# Antibody variants against a Rhodobacterales DUF1150 family protein

The surface that the antibody covered on this DUF1150 family protein from Rhodobacterales comprised a β-strand with accessible backbone groups, helical segments bearing both nonpolar and polar side chains, and charged loop residues. All structures, and the effect of every change on binding, were computed rather than measured.

Target sequence: MAEPRETRIDQIDQVPRIVYVRAVDKAALPQDLQEATADIPAPYSLHAPDGERLAIVRDQKLAFLLARQNDLTPVYVN

Starting antibody Fv: VH: QVQLQESGPGLVKPSQTLSLTCSFSGFSNPLRLYRDGWIRQPSGKGLEWLAYIQGNGYTYYNPSLKSRLTISKDTSKNQVSLKITSVTAADTAVYFCAREDQPRGPYWGQGTLVTVSS VL: DIQMTQSTSSLSASVGDRVTITCRASQRIDALLAWYQQKPGKAVKLLIYYAEYLQSGVPSRFSGSGSGTDYTLTISSLQQEDFATYFCQQLFSSPHTFGQGTKLEIK

Numbering is sequential along each chain. Antibody residues carry H: (heavy) or L: (light), and unprefixed residues belong to the target. Each mutant was made from and compared with the working design, the best sequence up to that point.

## The strand edge and neighboring helix

H:R32K/H:Q54R/L:L91T was expected to leave affinity about unchanged. H:Lys32 kept the backbone hydrogen bond to Leu54 but lacked the arginine's salt bridge to Glu52. H:Gln54 had hydrogen-bonded to Gln69 and Asn70, which H:Arg54 only grazed, while H:Thr91's counterpart in the starting light chain, a leucine, had lacked the backbone bond to Gln69 that L:Thr91 now formed. Gains and losses may have balanced in the shifted pose.

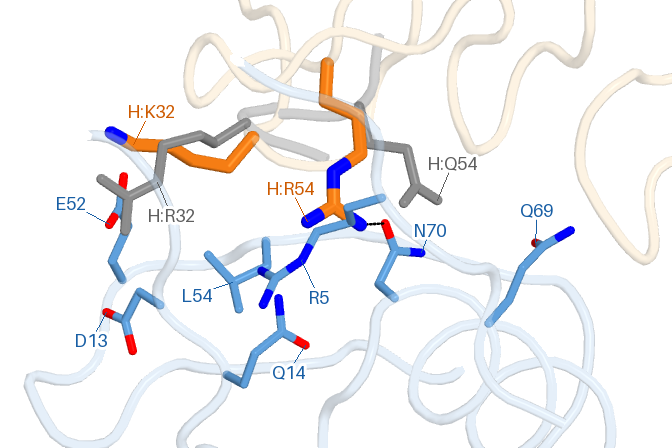
H:R32K/H:Q54R near Glu52, Leu54, Gln69 and Asn70, with old side chains in gray, new ones in orange and target residues in blue. Dashes in these pictures mark polar contacts in a single prediction; some don't hold up in repeat predictions, and the text doesn't count them.

H:R32K/H:Q54R alone also preserved predicted affinity, suggesting that L:L91T had mattered little. The Glu52 salt bridge was again absent, and H:Arg54 exchanged the glutamine's hydrogen bonds for a salt bridge to Glu3 and contact with Asn70.

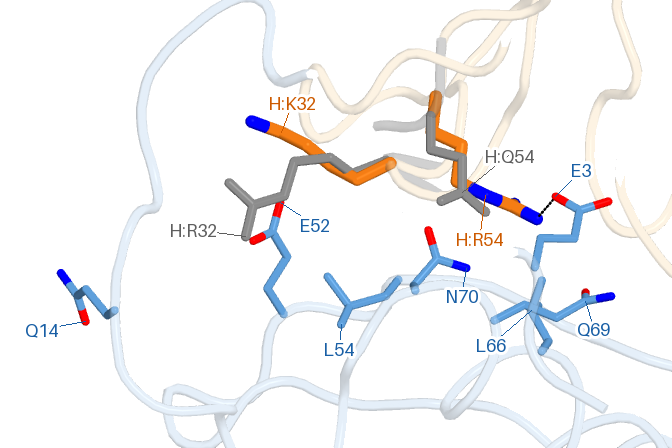
H:R32K/H:Q54R with Glu3, Glu52, Leu54 and Asn70.

H:Y58P/L:Y53R/L:F92R was expected to reduce affinity. The original aromatic residues had rested against Arg8, Arg58 and Leu65, respectively. The mutant could not be placed reliably, so lost packing and repulsion between L:Arg53 and Arg58 remained conjectures.

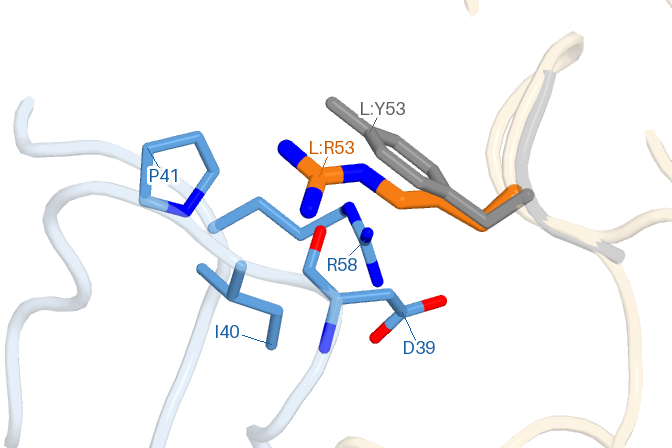
L:Y53R superimposed on the earlier pose, near Asp39, Ile40 and Arg58.

H:R32K/H:N56S/H:Y60A had little effect on predicted affinity. Here lysine reproduced the arginine's contacts, including the salt bridge. The smaller H:Ser56 and H:Ala60 gave up only glancing contacts with Asn70 and Gln69, which were probably dispensable. The starting Fv remained the working design.

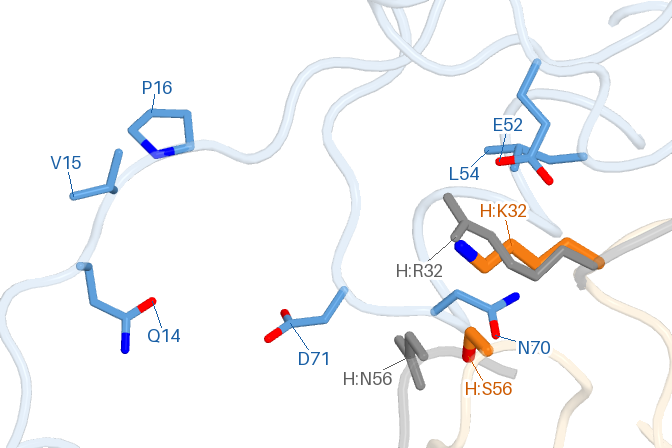
H:R32K/H:N56S with Glu52, Leu54, Asn70 and Asp71.

## The heavy-chain loops

H:Y58K/H:Y60A/H:Q102D was expected to enhance affinity greatly and became the working design. H:Tyr58 had lain against Arg8 and H:Tyr60 had brushed Gln69, but neither replacement made a stable contact. In CDR-H3, H:Gln102 had contacted Leu66, whereas H:Asp102 just reached Ala36.

The gains appeared elsewhere as the antibody shifted. H:Ser28 replaced H:Asn29 as the partner of Asp32, hydrogen-bonding through both backbone and side chain, and L:Asp30 settled against Leu65. A hydroxyl and a backbone amide are well suited to holding a carboxylate. The three changes may therefore have allowed a better overall fit, although none could be credited individually.

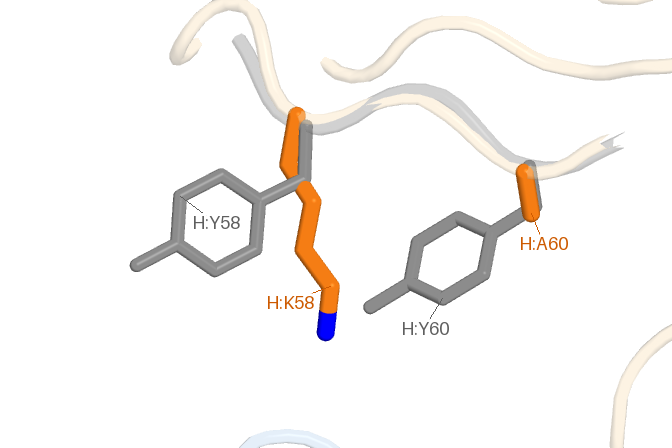
H:Y58K/H:Y60A, with the previous antibody superimposed on the new pose and no target residue near enough to show.

Predicted affinity fell with H:P30S/H:R32K/H:G55S. H:Lys32 retained the strand contacts, H:Ser30 added only marginal contact with Leu33 and Arg53, and H:Ser55, like the glycine, had no stable partner. The H:Ser28 backbone bond to Asp32 and the H:Pro103 contact with Thr37 were lost. Because proline and glycine strongly influence backbone geometry, altered loop shape was a plausible cause.

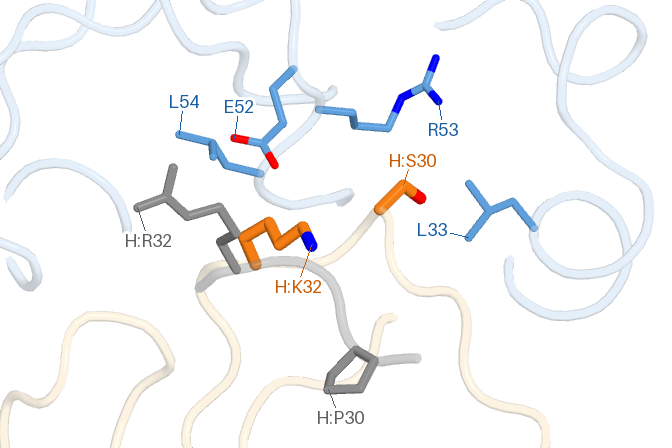
H:P30S/H:R32K with Leu33, Glu52, Arg53 and Leu54.

H:R32K/L:A51G was expected to enhance affinity and was carried forward as the working design. Lysine, like arginine, paired its positive charge with Glu52 and its backbone with Leu54. Neither alanine nor glycine at L:51 engaged the target, so the contacts did not explain the gain.

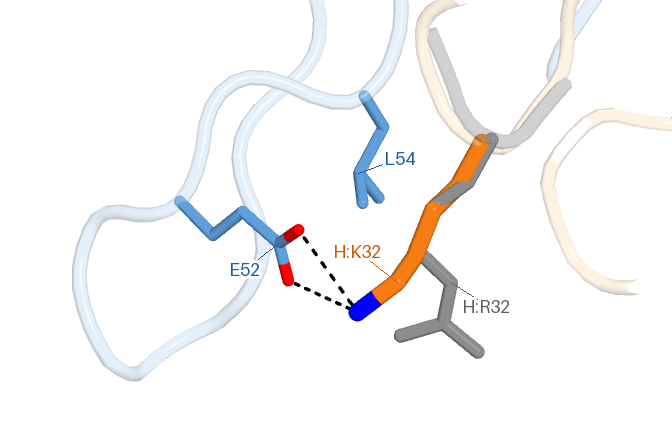
H:R32K beside Glu52 and Leu54.

## Contacts with the helices

A large reduction in affinity was predicted for H:D102Q/H:R104H/L:F92W. H:Gln102 now lay against Val57, and H:His104 hydrogen-bonded to Asp39 in place of the arginine's contact with Ala36. The bulkier L:Trp92 lost the backbone bond to Gln69, and H:Ser28 released Asp32 as the pose moved. These losses apparently outweighed the new contacts.

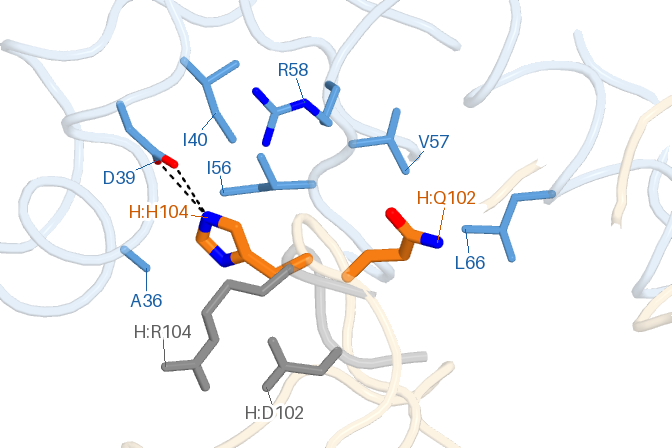
H:D102Q/H:R104H near Ala36, Asp39 and Val57, with the previous antibody superimposed on the new pose.

H:Q54R/H:R104H/L:E52K was likewise expected to reduce affinity sharply. H:Arg54 kept the bond to Asn70 and added one to the Gln69 backbone, H:His104 added one to the Ala36 backbone, and position L:52 still had no stable contact. However, H:Ser28 lost its backbone bond, H:Tyr34 left Ala55 and H:Pro103 left Ala36. The extra hydrogen bonds seemed to come at the expense of the existing fit.

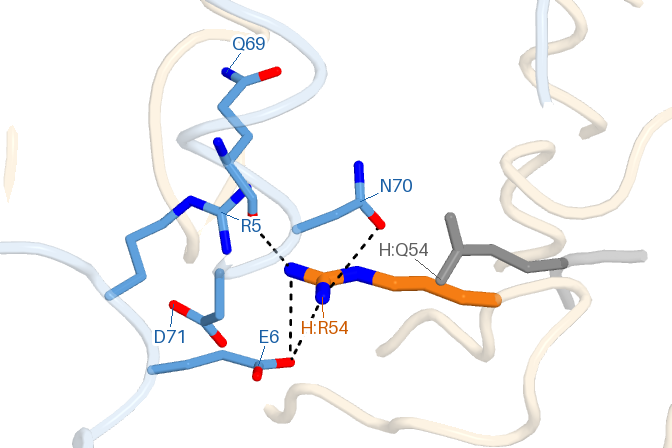
H:Q54R with Gln69, Asn70 and Asp71.

For H:Q54Y/L:Y50F, computed affinity dropped steeply. The changes removed the amide that had bonded to Asn70 and the hydroxyl of the ring resting on Leu62. No dependable pose emerged, leaving the cause unresolved.

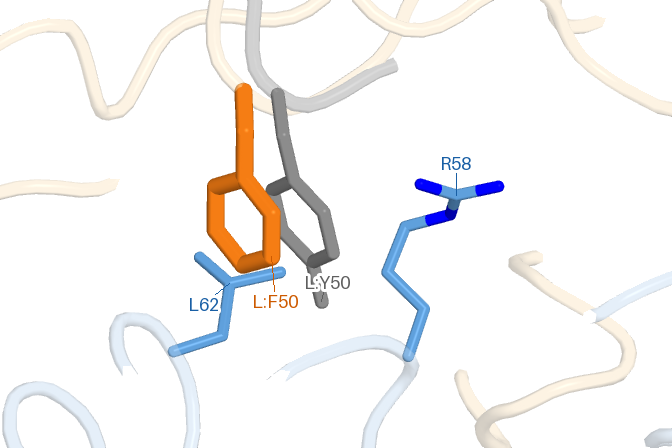
L:Y50F superimposed on the earlier pose, beside Arg58 and Leu62.

## CDR-H1 along the strand

H:L31T/H:Y34E/H:R104W was expected to reduce affinity substantially. H:Leu31 had covered Arg53, Leu54 and Ala55; the smaller threonine lost Arg53 but bonded to the Leu54 backbone. H:Glu34 abandoned the tyrosine's contact with Ala55, a nonpolar residue with little to offer a carboxylate. H:Trp104 added contact with Leu33 and a bond to the Ala36 backbone, but the H:Ser28 bonds to Asp32 and the H:Leu33 backbone bond to Leu54 disappeared. Loosening of CDR-H1 may have dominated.

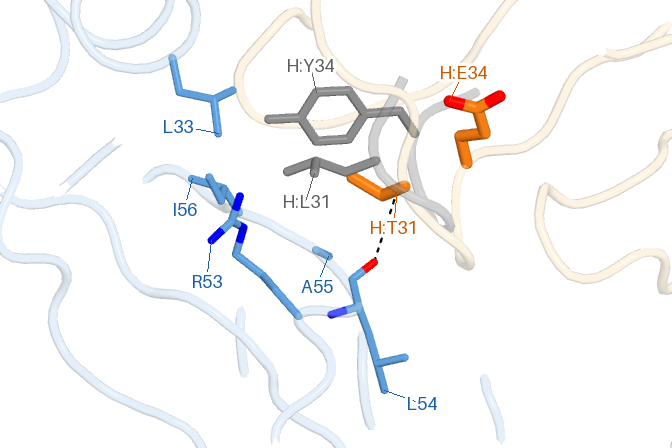
H:L31T/H:Y34E with Arg53, Leu54, Ala55 and Ile56.

H:L33Y/L:F92Q also gave much weaker predicted binding. H:Tyr33 still contacted Leu54 and Asn70 and reached Leu72, but lacked the leucine's backbone bond to Leu54. L:Gln92 retained the backbone bond to Gln69. The larger ring may have pushed CDR-H1 out of alignment, consistent with lost contacts at H:Ser28 and H:Tyr34, although the two changes were not tested separately.

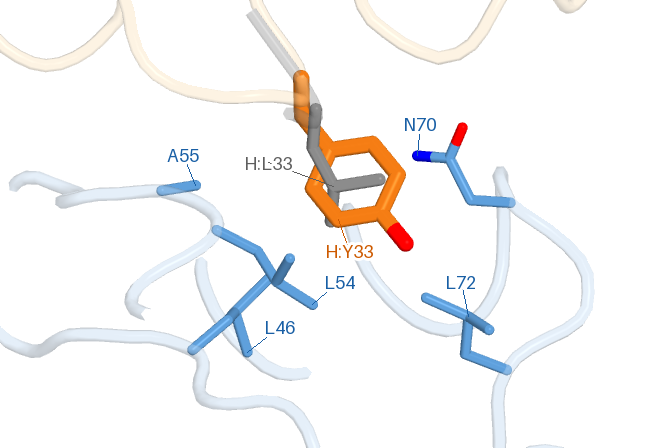
H:L33Y among Leu46, Leu54, Asn70 and Leu72.

## CDR-H3 and the interface rim

H:R104Q/L:L91T was expected to reduce affinity markedly. H:Gln104 stayed on Ala36 and added hydrogen bonds to its backbone and to Asp39, while L:Thr91 kept the backbone bond to Gln69. H:Pro103 nevertheless lost Ala36, and H:Ser28 its backbone bond. These losses, or removal of a positive charge near Glu35 and Asp39, may have contributed.

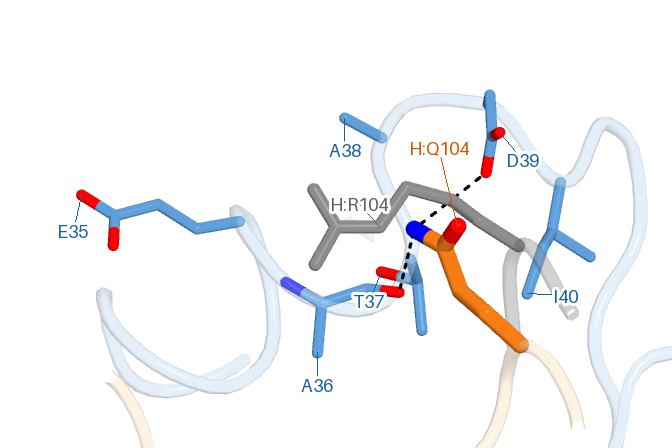
H:R104Q with Glu35, Ala36 and Asp39.

With H:K32R/H:D36T, modelled affinity was far lower. The restored arginine made the same contacts as lysine, neither residue at H:36 engaged the target, and H:Tyr34 even gained a bond to the Ile56 backbone. The contacts offered no explanation, though H:Asp36 might have supported the antibody's own structure.

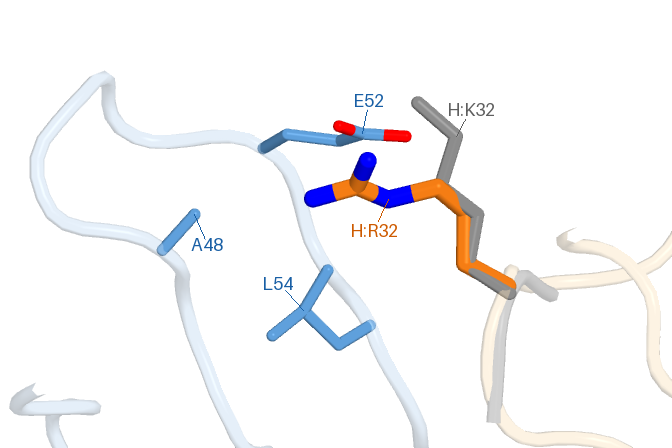
H:K32R near Ala48, Glu52 and Leu54.

H:G55S/L:D30E was expected to reduce affinity greatly. H:Ser55 again made no stable contact, and the longer glutamate lost the aspartate's contact with Leu65 despite having the same charge. The shifted pose gained a salt bridge from H:Lys58 to Asp71 but lost contacts at H:Ser28, H:Tyr34 and L:Tyr49, suggesting that even modest changes could unsettle both chains.

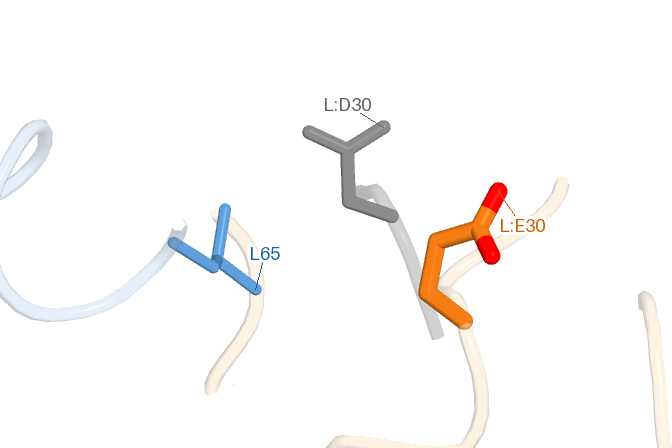
L:D30E beside Leu65.

H:Q54R/H:R104K brought a large predicted loss of affinity. H:Arg54 maintained the bond to Asn70, while H:Lys104 left Ala36 for a salt bridge with Asp39. H:Pro103 lost both Ala36 and Thr37, and H:Ser28 its backbone bond. Retaining the positive charge at H:104 was apparently insufficient in this combination to hold CDR-H3 against the helix.

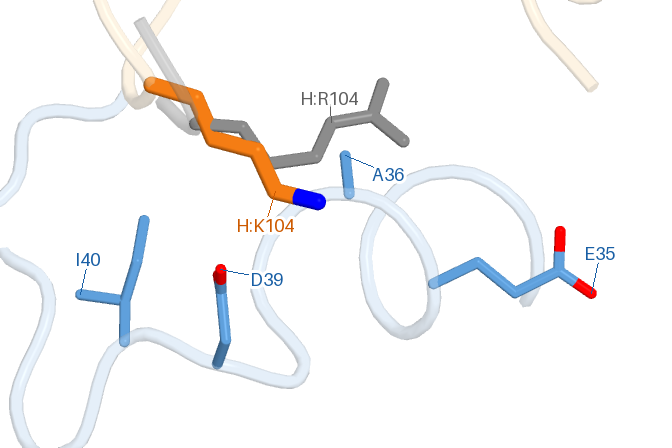
H:R104K with Glu35, Ala36, Asp39 and Ile40.

H:F27Y/H:P103M/L:S56Y was expected to leave affinity much the same and was not adopted. H:Met103 preserved the proline's contacts, reached Leu33 and formed a backbone bond with Ile56, possibly using the amide hydrogen that proline lacks. H:Tyr27 contacted Ala36, whereas the phenylalanine had only skimmed Asp32. These gains were perhaps offset by the loss of hydrogen bonds from L:Ser56 to Asp39 and from H:Ser28 to Asp32.

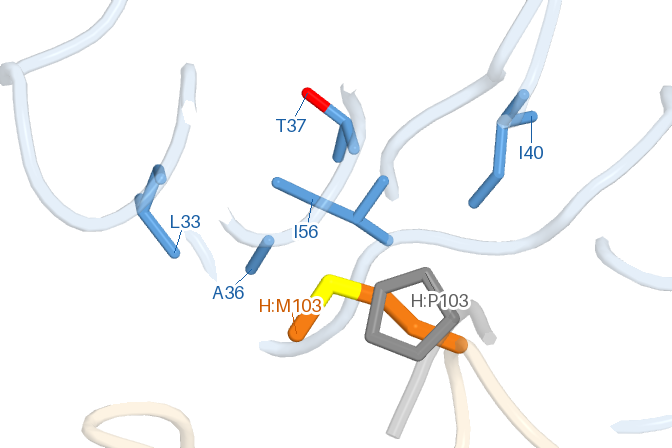
H:P103M among Leu33, Ala36, Thr37 and Ile56.

## The complete interface

The best design carried H:R32K/H:Y58K/H:Y60A/H:Q102D/L:A51G. Its predicted affinity was far above that of the starting Fv, and its interface was modelled with confidence.

Final sequence: VH: QVQLQESGPGLVKPSQTLSLTCSFSGFSNPLKLYRDGWIRQPSGKGLEWLAYIQGNGKTAYNPSLKSRLTISKDTSKNQVSLKITSVTAADTAVYFCAREDDPRGPYWGQGTLVTVSS VL: DIQMTQSTSSLSASVGDRVTITCRASQRIDALLAWYQQKPGKAVKLLIYYGEYLQSGVPSRFSGSGSGTDYTLTISSLQQEDFATYFCQQLFSSPHTFGQGTKLEIK

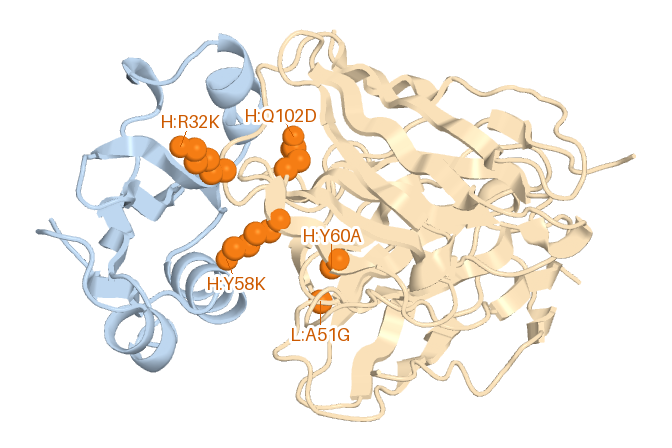
The final complex, with the target in pale blue, the antibody in pale orange and side chains differing from the start as orange spheres.

The predictions favored a CDR-H1 lying along the target strand, with H:Lys32 and H:Leu33 bonded through their backbones to Leu54, a positive side chain facing Glu52, and the nonpolar surfaces of H:Leu31 and H:Tyr34 covering Ala55. Along the helices, they favored a small hydrogen-bond donor at H:28 for Asp32, a nonpolar residue at H:103, arginine at H:104 against Ala36, and an amide at H:54 for Asn70. The light chain supplied tyrosines around Arg58, Asp59 and Leu62, L:Asp30 against Leu65, a hydroxyl at L:56 for Asp39, and backbone bonds from L:91 and L:92 to Gln69.

Because the changes came in groups, individual preferences remained inferences. The predictions disfavored combinations that replaced H:Arg104, H:Gly55 or H:Asp36, enlarged H:Leu33 or put a charge at H:34. Added hydrogen bonds and salt bridges did not improve predicted affinity when CDR-H1 or CDR-H3 lost its established contacts.